# Mutations in a minibinder against shikimate kinase

The binder covered a largely helical surface of shikimate kinase, where an exposed helical segment, a glycine-rich turn and neighbouring loops presented a mixture of hydrophobic and charged side chains. The starting design was a helical minibinder of 65 residues.

Target sequence: MNIALIGFMGTGKTTVGKKLASRLNYKFVDLDQEIVAEDGREICEIFAQAGEDYFRDLETRVTAKIAQKDKQVIATGGGVVLREENIKNLKKNGFLVLLQATPEEILERTKSDDDRPLLDVEEPLAKIKKMLEERAEKYNCTPYQINTTGLTINEVVAEIINNEELTSDN

Starting binder: MSWREVLRANPALARQVERLLEMARRGEIESEEQFREAMVALFYHALEVREEAERFYEEVRRELQ

Predicted complex (target, then binder):
Amino acid sequence: MNIALIGFMGTGKTTVGKKLASRLNYKFVDLDQEIVAEDGREICEIFAQAGEDYFRDLETRVTAKIAQKDKQVIATGGGVVLREENIKNLKKNGFLVLLQATPEEILERTKSDDDRPLLDVEEPLAKIKKMLEERAEKYNCTPYQINTTGLTINEVVAEIINNEELTSDN
Amino acid sequence: MSWREVLRANPALARQVERLLEMARRGEIESEEQFREAMVALFYHALEVREEAERFYEEVRRELQ
Repeated sequence: MNIALIGFMGTGKTTVGKKLASRLNYKFVDLDQEIVAEDGREICEIFAQAGEDYFRDLETRVTAKIAQKDKQVIATGGGVVLREENIKNLKKNGFLVLLQATPEEILERTKSDDDRPLLDVEEPLAKIKKMLEERAEKYNCTPYQINTTGLTINEVVAEIINNEELTSDN
Repeated sequence: MSWREVLRANPALARQVERLLEMARRGEIESEEQFREAMVALFYHALEVREEAERFYEEVRRELQ
């Protein structure tokens, strides 16, 4: 069984994924890195030389290949939820887990460490809210959703591990 | 959010954007349209919203001029 992590940027897919894999004694897999390994080019080179359609077809093939293995935590790139085929392939031998955070938490996590004062947060916050709303339909592909707001990485990982459906020996 | 703030939040994306910019500087991108399509695809891969990816590409293009 595998656990595939999906979610908006700033929700900690890679960091949570690595810690979760360590705690489960699972392999951590970054799907974008697997695409690079399969094709031999960096993501930007694939986009520039072969185009987005080629990349999405490659992403689908690599997703299907990776999903057949066991005991993995898979951090997914942004295109995975765009194709129902990817969702189906990941669900055949695992679970999709959505990492969520509030728009306010995402804004805080994406800010510079420059300690700039927040004189007007409404415009950036409104943009994050709009982006999340536009993704919400795609993220309805799983019932396993973790609100990371106010949680440490260890607390997020513990919540996933304590869900017996996600970690049962099936 | 500015495109620089997006990149700060996503170091993997930032590395790919910087590499694409360097490819363009070295003349390894055949046309401006090819550069646009690749950059939009990179932002779309991270943002999952096409309109926002296109907006961020326009911000990048304006800053390079």

Every reported effect rests on a computed assessment of a predicted structure, and nothing was measured. Each candidate was made from the running best, initially the starting design, and compared with it. Mutations always refer to the binder.

## Arg8Val and His45Gln

The binder with Arg8Val and His45Gln was predicted to underperform the running best. In helix 3, His45 had hydrogen-bonded to target Asp32 and Arg56 while packing against Asp32, Phe47, Phe55 and Gly77. Glutamine kept those bonds and added one to Glu59, but of that packing only the Phe55 contact survived. In helix 1, Val8 lost arginine's contact with target Ser112. The flat histidine ring may have filled its site better, although either mutation could have been responsible.

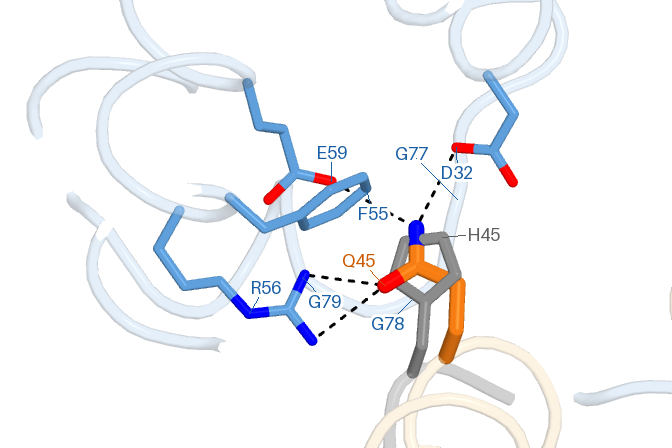
His45Gln near target Asp32, Phe55, Arg56 and Glu59, with the old side chain in gray, the new one in orange and target residues in blue. In every panel, a dashed line is a polar contact in that particular model; the text goes by what most predictions agree on, which may be fewer bonds.

## Arg19Trp and Leu20Met

Together, Arg19Trp and Leu20Met greatly weakened the predicted interaction. Both lay in helix 2. Arg19 had rested against target Glu42 and Cys44, whereas tryptophan lay against Cys44 and Glu45. Met20 settled on Cys44, which leucine had only grazed. Trading a flexible cation for a bulky ring plausibly suited this acidic patch poorly, but the two effects were not separated.

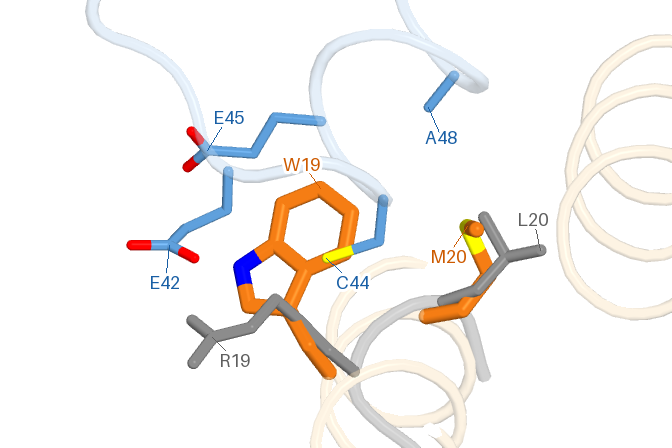
Arg19Trp and Leu20Met beside target Glu42, Cys44, Glu45 and Ala48.

## Leu42Met and Arg50Met

For Leu42Met with Arg50Met, the prediction was much worse binding. Met42 retained leucine's contacts with target Cys44 and Phe47. At the start of helix 4, however, Arg50 had formed a salt bridge with target Glu52, which neutral methionine scarcely reached. The missing charge pair was the more visible explanation, though a poorer fit at position 42 remained possible.

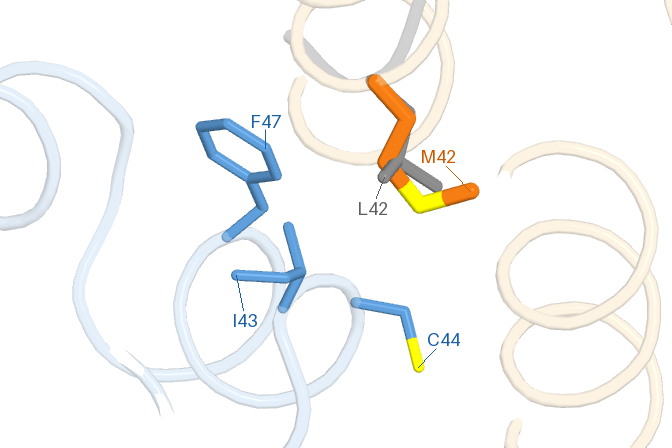
Leu42Met beside target Ile43, Cys44 and Phe47.

## Met1Gln and Ala9Ile

The binder with Met1Gln and Ala9Ile was expected to bind about as avidly as the running best. Polar Gln1 gave up the N-terminal methionine's packing against target Thr110 and Ile128. Ile9 kept alanine's contact with Thr110 and also reached target Met9, so a hydrophobic gain may have offset a loss. The starting design remained the running best.

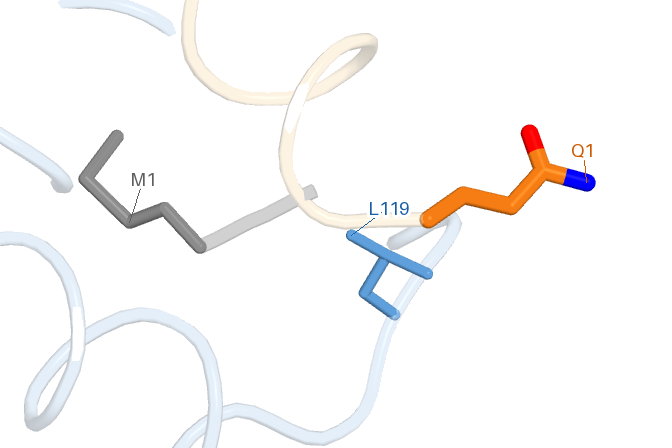
Met1Gln near target Leu119, with the old binder laid onto the new pose.

## Met1Thr and Gln16Leu

The candidate carrying Met1Thr and Gln16Leu fell short of the running best in the prediction. Gln16, in helix 2, had hydrogen-bonded to target Glu42 and to the backbone of Ile43 and Cys44. Leucine, which has no polar side-chain atoms, only rested against Cys44. Thr1 lost the N-terminal contacts, but so had Gln1 without a net penalty, which made the missing hydrogen bonds the likelier cause.

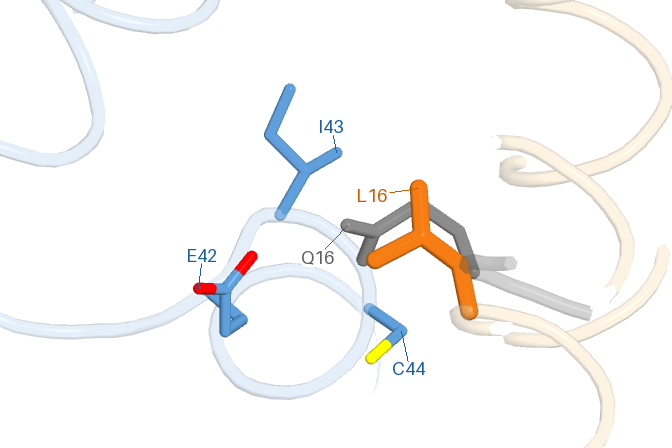
Gln16Leu beside target Glu42, Ile43 and Cys44.

## Ala38Leu and Arg50Leu

Ala38Leu with Arg50Leu severely weakened the modelled interaction. The binder could not be placed reliably, so its new contacts were unknown. Ala38, in helix 3, had sat against target Phe47 and Ala48, where a larger side chain might not have fitted. Leu50 also removed the charge that had paired with target Glu52. Either change could have disrupted docking.

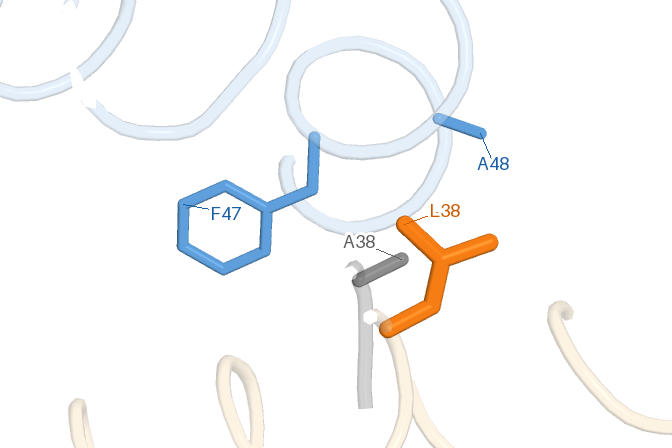
Ala38Leu beside target Phe47 and Ala48.

## Glu37Arg and Phe56Tyr

The forecast for Glu37Arg with Phe56Tyr was better binding. Neither position 37 in helix 3 nor position 56 in helix 4 touched the target consistently, before or after mutation, so the contacts did not explain the gain. The charge reversal or the added hydroxyl may have acted indirectly. Both mutations were carried forward in the new running best.

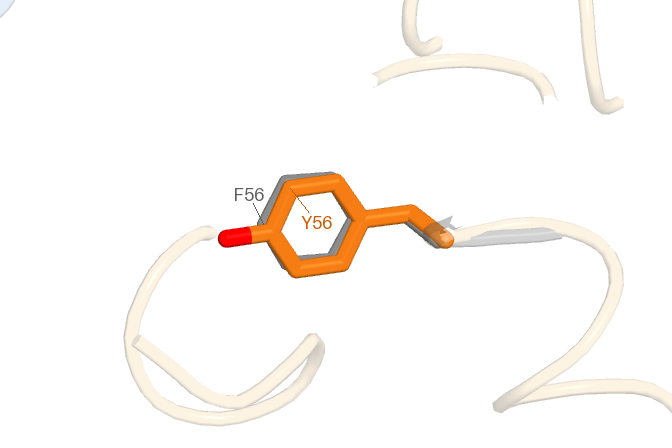
Phe56Tyr, with no target residue close enough to be drawn.

## Met1Leu and Ala9Leu

With Met1Leu and Ala9Leu, the binder was expected to hold the target about as well as the running best. Leu1 lay against target Thr110 and Ile128, where methionine had touched Met9 and Ile128. Leu9 extended alanine's Thr110 contact to target Met9, Gly10, Ile106 and Arg109, and binder Arg8 gained a salt bridge with target Asp115. The broader contact brought no evident benefit, and the pair was not retained.

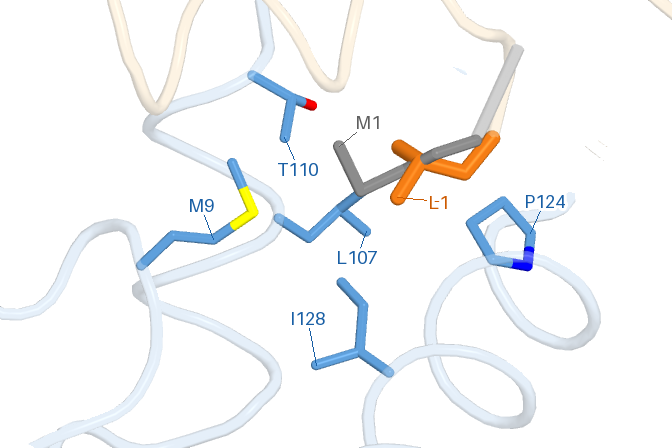
Met1Leu among target Met9, Leu107, Thr110, Pro124 and Ile128.

## Ala9Lys and Leu20Lys

The binder with Ala9Lys and Leu20Lys was predicted to perform far below the running best, and no dependable docked arrangement emerged. Ala9 had touched target Thr110, and Leu20 had brushed Cys44 and Ala48. Since large hydrophobic residues had been tolerated at position 9, charge seemed a likelier problem there than size, especially near target Arg109 and Lys111. Lys20 might equally have disturbed the packing of helix 2.

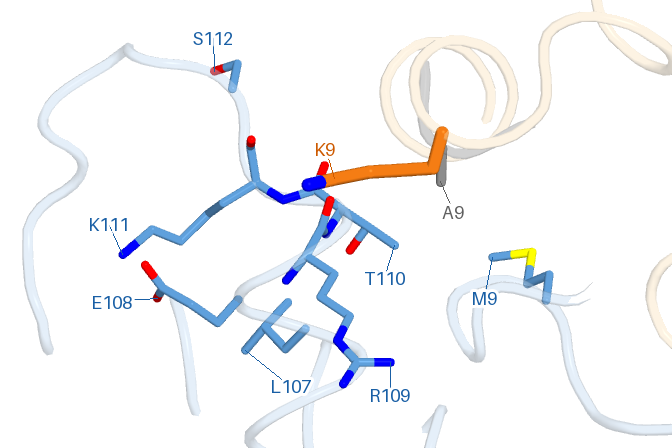
Ala9Lys near target Met9, Arg109, Thr110 and Lys111, with the variant laid onto the earlier design's pose.

## Met1Leu and Glu48Ile

Met1Leu with Glu48Ile strengthened the predicted interaction. In the loop after helix 3, Glu48 had formed a salt bridge with target Arg135 and a hydrogen bond with Tyr139. Isoleucine gave up both but packed against Gly78, Leu82, Arg135, Lys138 and Tyr139. The long stems of arginine and lysine can line a hydrophobic pocket, which may explain why a nonpolar residue suited this site.

Leu1 contacted target Thr110, Ile128 and Met131. Its earlier appearance in a neutral pair pointed toward Glu48Ile as the main contributor, without isolating it. Both mutations entered the running best.

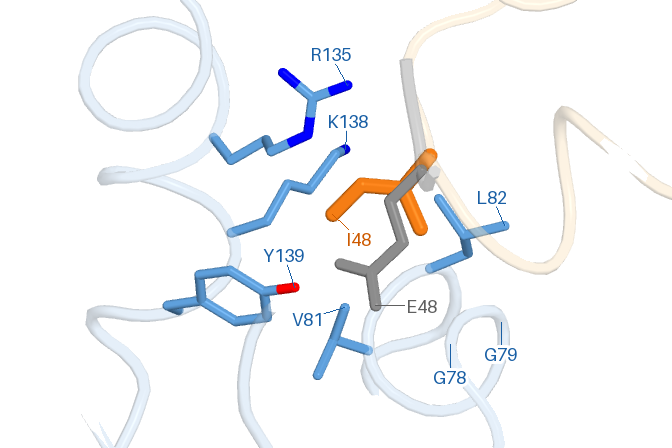
Glu48Ile among target Gly78, Leu82, Arg135, Lys138 and Tyr139.

## Glu5Tyr and Leu42Tyr

The outlook for Glu5Tyr with Leu42Tyr was much poorer binding. Tyr42 kept the contact with target Phe47 but exchanged Cys44 for Ile43. In helix 1, Tyr5 hydrogen-bonded to target Thr110, against which glutamate had packed, while binder Leu1 and Arg8 lost their hold on that threonine. Either large ring may have displaced a well-fitted part of the interface.

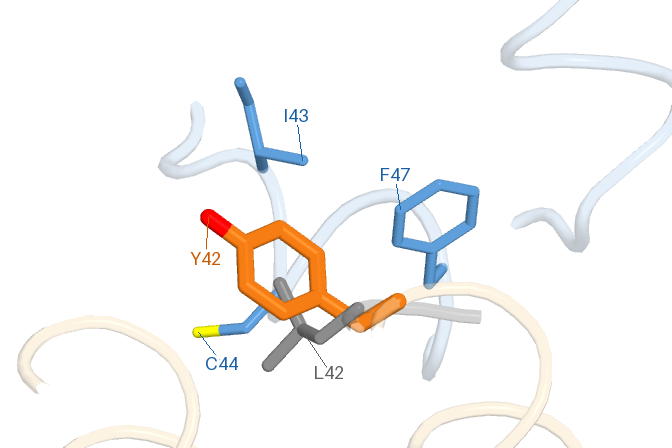
Leu42Tyr beside target Ile43, Cys44 and Phe47.

## Tyr44Ile and Val49Pro

The binder with Tyr44Ile and Val49Pro was expected to bind less avidly than the running best. Tyr44, in helix 3, had spanned target Glu52 and Leu82, whereas the shorter isoleucine made only marginal contact with Glu52 and Arg56. In the loop, position 49 shifted from target Arg135 to Met131 and Glu134. Binder His45 also lost its hydrogen bonds to target Gly79. Reduced reach or proline's backbone constraint could have unsettled this region.

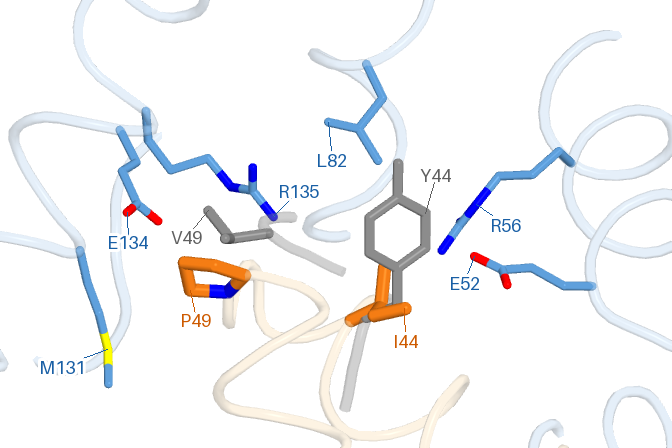
Tyr44Ile and Val49Pro near target Glu52, Arg56, Leu82, Met131, Glu134 and Arg135.

## Arg15Leu and Glu52Asp

The candidate with Arg15Leu and Glu52Asp roughly matched the running best in the prediction. Position 15, in helix 2, had no lasting target contact in either form. In helix 4, the shorter Asp52 lost contact with target Met131 but kept both the salt bridge with Arg135 and the unfavorable proximity to Glu134. The preserved charge may have mattered more than length. Neither mutation was kept.

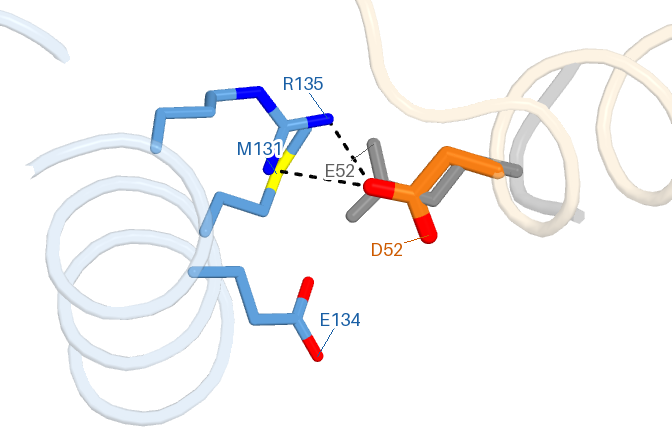
Glu52Asp near target Met131, Glu134 and Arg135.

## Arg8Glu and Glu52Asp

Arg8Glu with Glu52Asp left the modelled interaction essentially unchanged. Arg8 had hydrogen-bonded to the backbone of target Thr110 and lain along Thr110, Lys111 and Ser112, a stretch that glutamate only skimmed. Asp52 behaved as before, and binder Glu5 gained a salt bridge with target Arg116. Arg8 thus appeared dispensable, or its loss was compensated. The running best stayed in place.

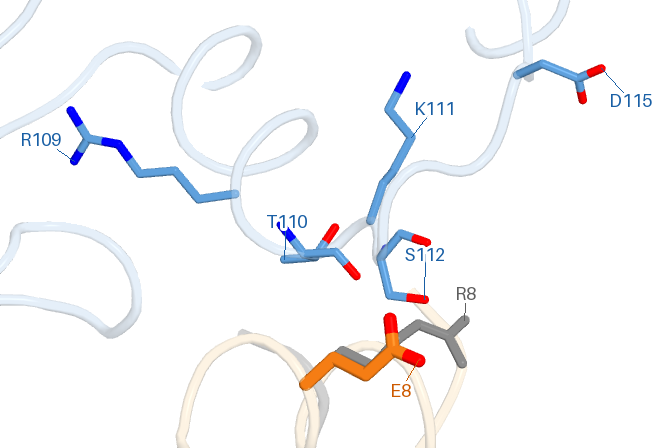
Arg8Glu beside target Arg109, Thr110, Lys111, Ser112 and Asp115.

## Ala41Gly and Leu42Ile

For Ala41Gly with Leu42Ile, the prediction was little change in binding. Gly41 lost most of alanine's packing against target Phe47 and Glu52. Ile42 kept Cys44 and Phe47 and added Ile43, while binder Arg37 gained hydrogen bonds to the backbone of target Phe47 and Ala48. These changes may have balanced, with isoleucine serving as a branched substitute of leucine's size. The pair was not carried forward.

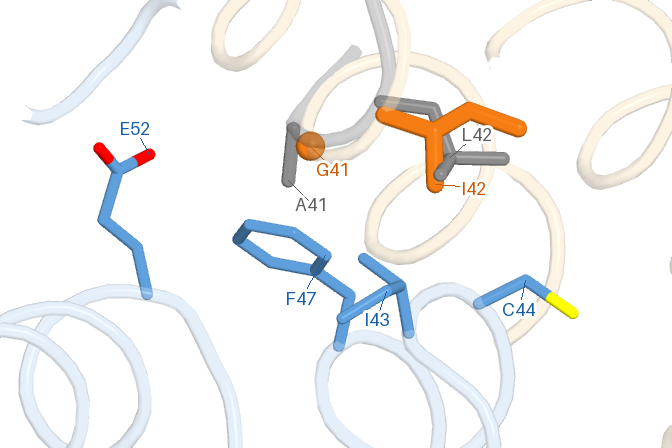
Leu42Ile and Ala41Gly beside target Ile43, Cys44, Phe47 and Glu52.

## Ala38Ile and Ile48Trp

The binder with Ala38Ile and Ile48Trp was expected to bind far less avidly than the running best. Ile38 added target Cys44 to alanine's contacts. Trp48 reached Val81 and hydrogen-bonded to the Gly78 backbone, but lost Leu82 and Lys138. Binder Leu1 and Arg8 also lost packing against target Thr110. Excess bulk at either site may have shifted the binder, consistent with the earlier result involving Leu38.

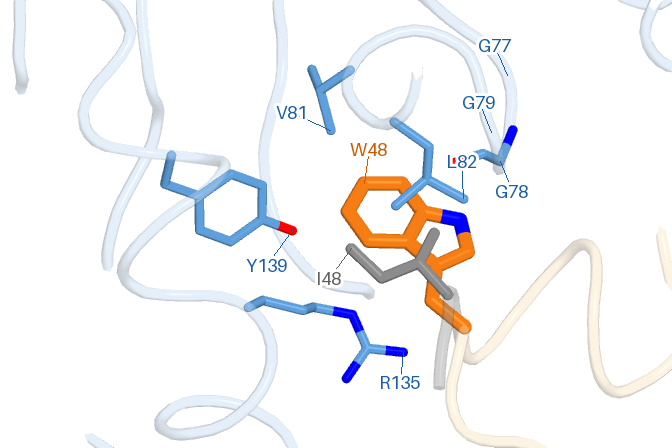
Ile48Trp among target Gly78, Val81, Leu82, Arg135 and Tyr139.

## Arg8Glu and Tyr44Val

The binder with Arg8Glu and Tyr44Val was predicted to trail the running best by a wide margin. Glu8 retained only packing against target Thr110. Val44 came just within reach of target Glu52 and Leu82, and binder His45 again lost its hydrogen bonds to Gly79. Because Arg8Glu had been tolerated in another pairing, and Ile44 had accompanied a similar disturbance, removal of the tyrosine was the likelier cause.

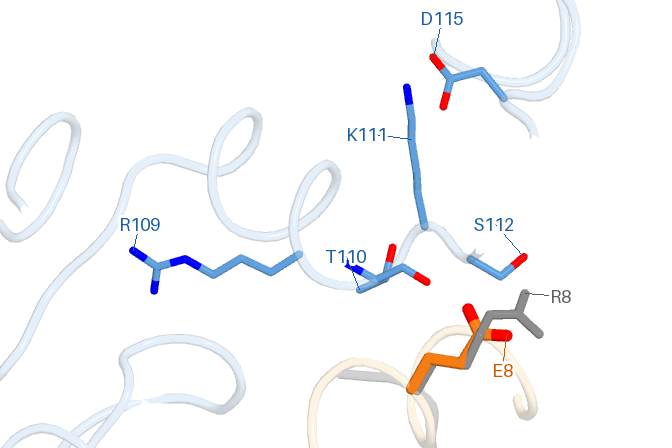
Arg8Glu near target Arg109, Thr110, Lys111 and Ser112.

## The resulting design and the target's preferences

The best design overall carried Met1Leu, Glu37Arg, Glu48Ile and Phe56Tyr. It was predicted to bind far better than the starting design, with a confidently modelled interface.

Final binder: LSWREVLRANPALARQVERLLEMARRGEIESEEQFRRAMVALFYHALIVREEAERYYEEVRRELQ

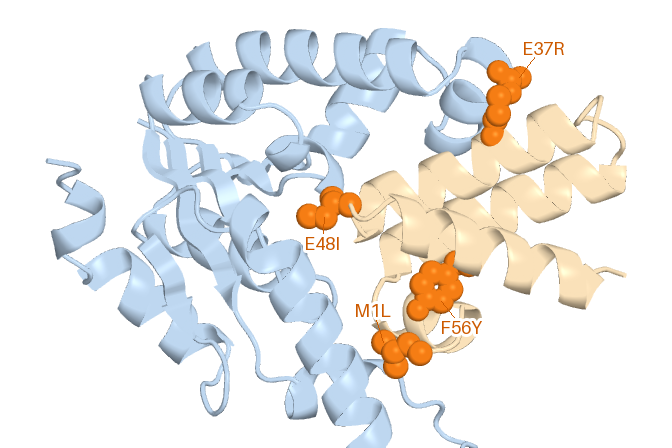
The whole final complex, with the target in pale blue, the binder in pale orange and side chains that differ from the start as orange spheres.

Because mutations came in pairs, the preference at any one position was an inference. The predictions favored an interface centered on helix 3 and the following loop. There the binder did best with a small residue at 38 against target Phe47 and Ala48, leucine or isoleucine at 42, tyrosine at 44 reaching target Leu82, and histidine at 45 combining packing with hydrogen bonds to target Asp32 and Arg56. A medium-sized hydrophobic residue at 48 suited the pocket lined by target Leu82, Arg135 and Tyr139.

Around this core, the predictions favored Gln16 for hydrogen bonding to the target's Glu42–Cys44 segment, Arg19 and Leu20 alongside it, and Arg50 opposite target Glu52. Leu1, Arg37 and Tyr56 were worth keeping, although their individual contributions were unresolved. Binder positions 1, 8 and 15 tolerated some variation, as did hydrophobic residues at 9 and either acid at 52.

The changes to avoid, on these predictions, were added bulk at 38, large rings at 19, 42 or 48, short side chains at 44, lysine at 9 or 20, and hydrophobic replacements for Gln16 or Arg50. Additional contacts alone did not reliably improve predicted binding.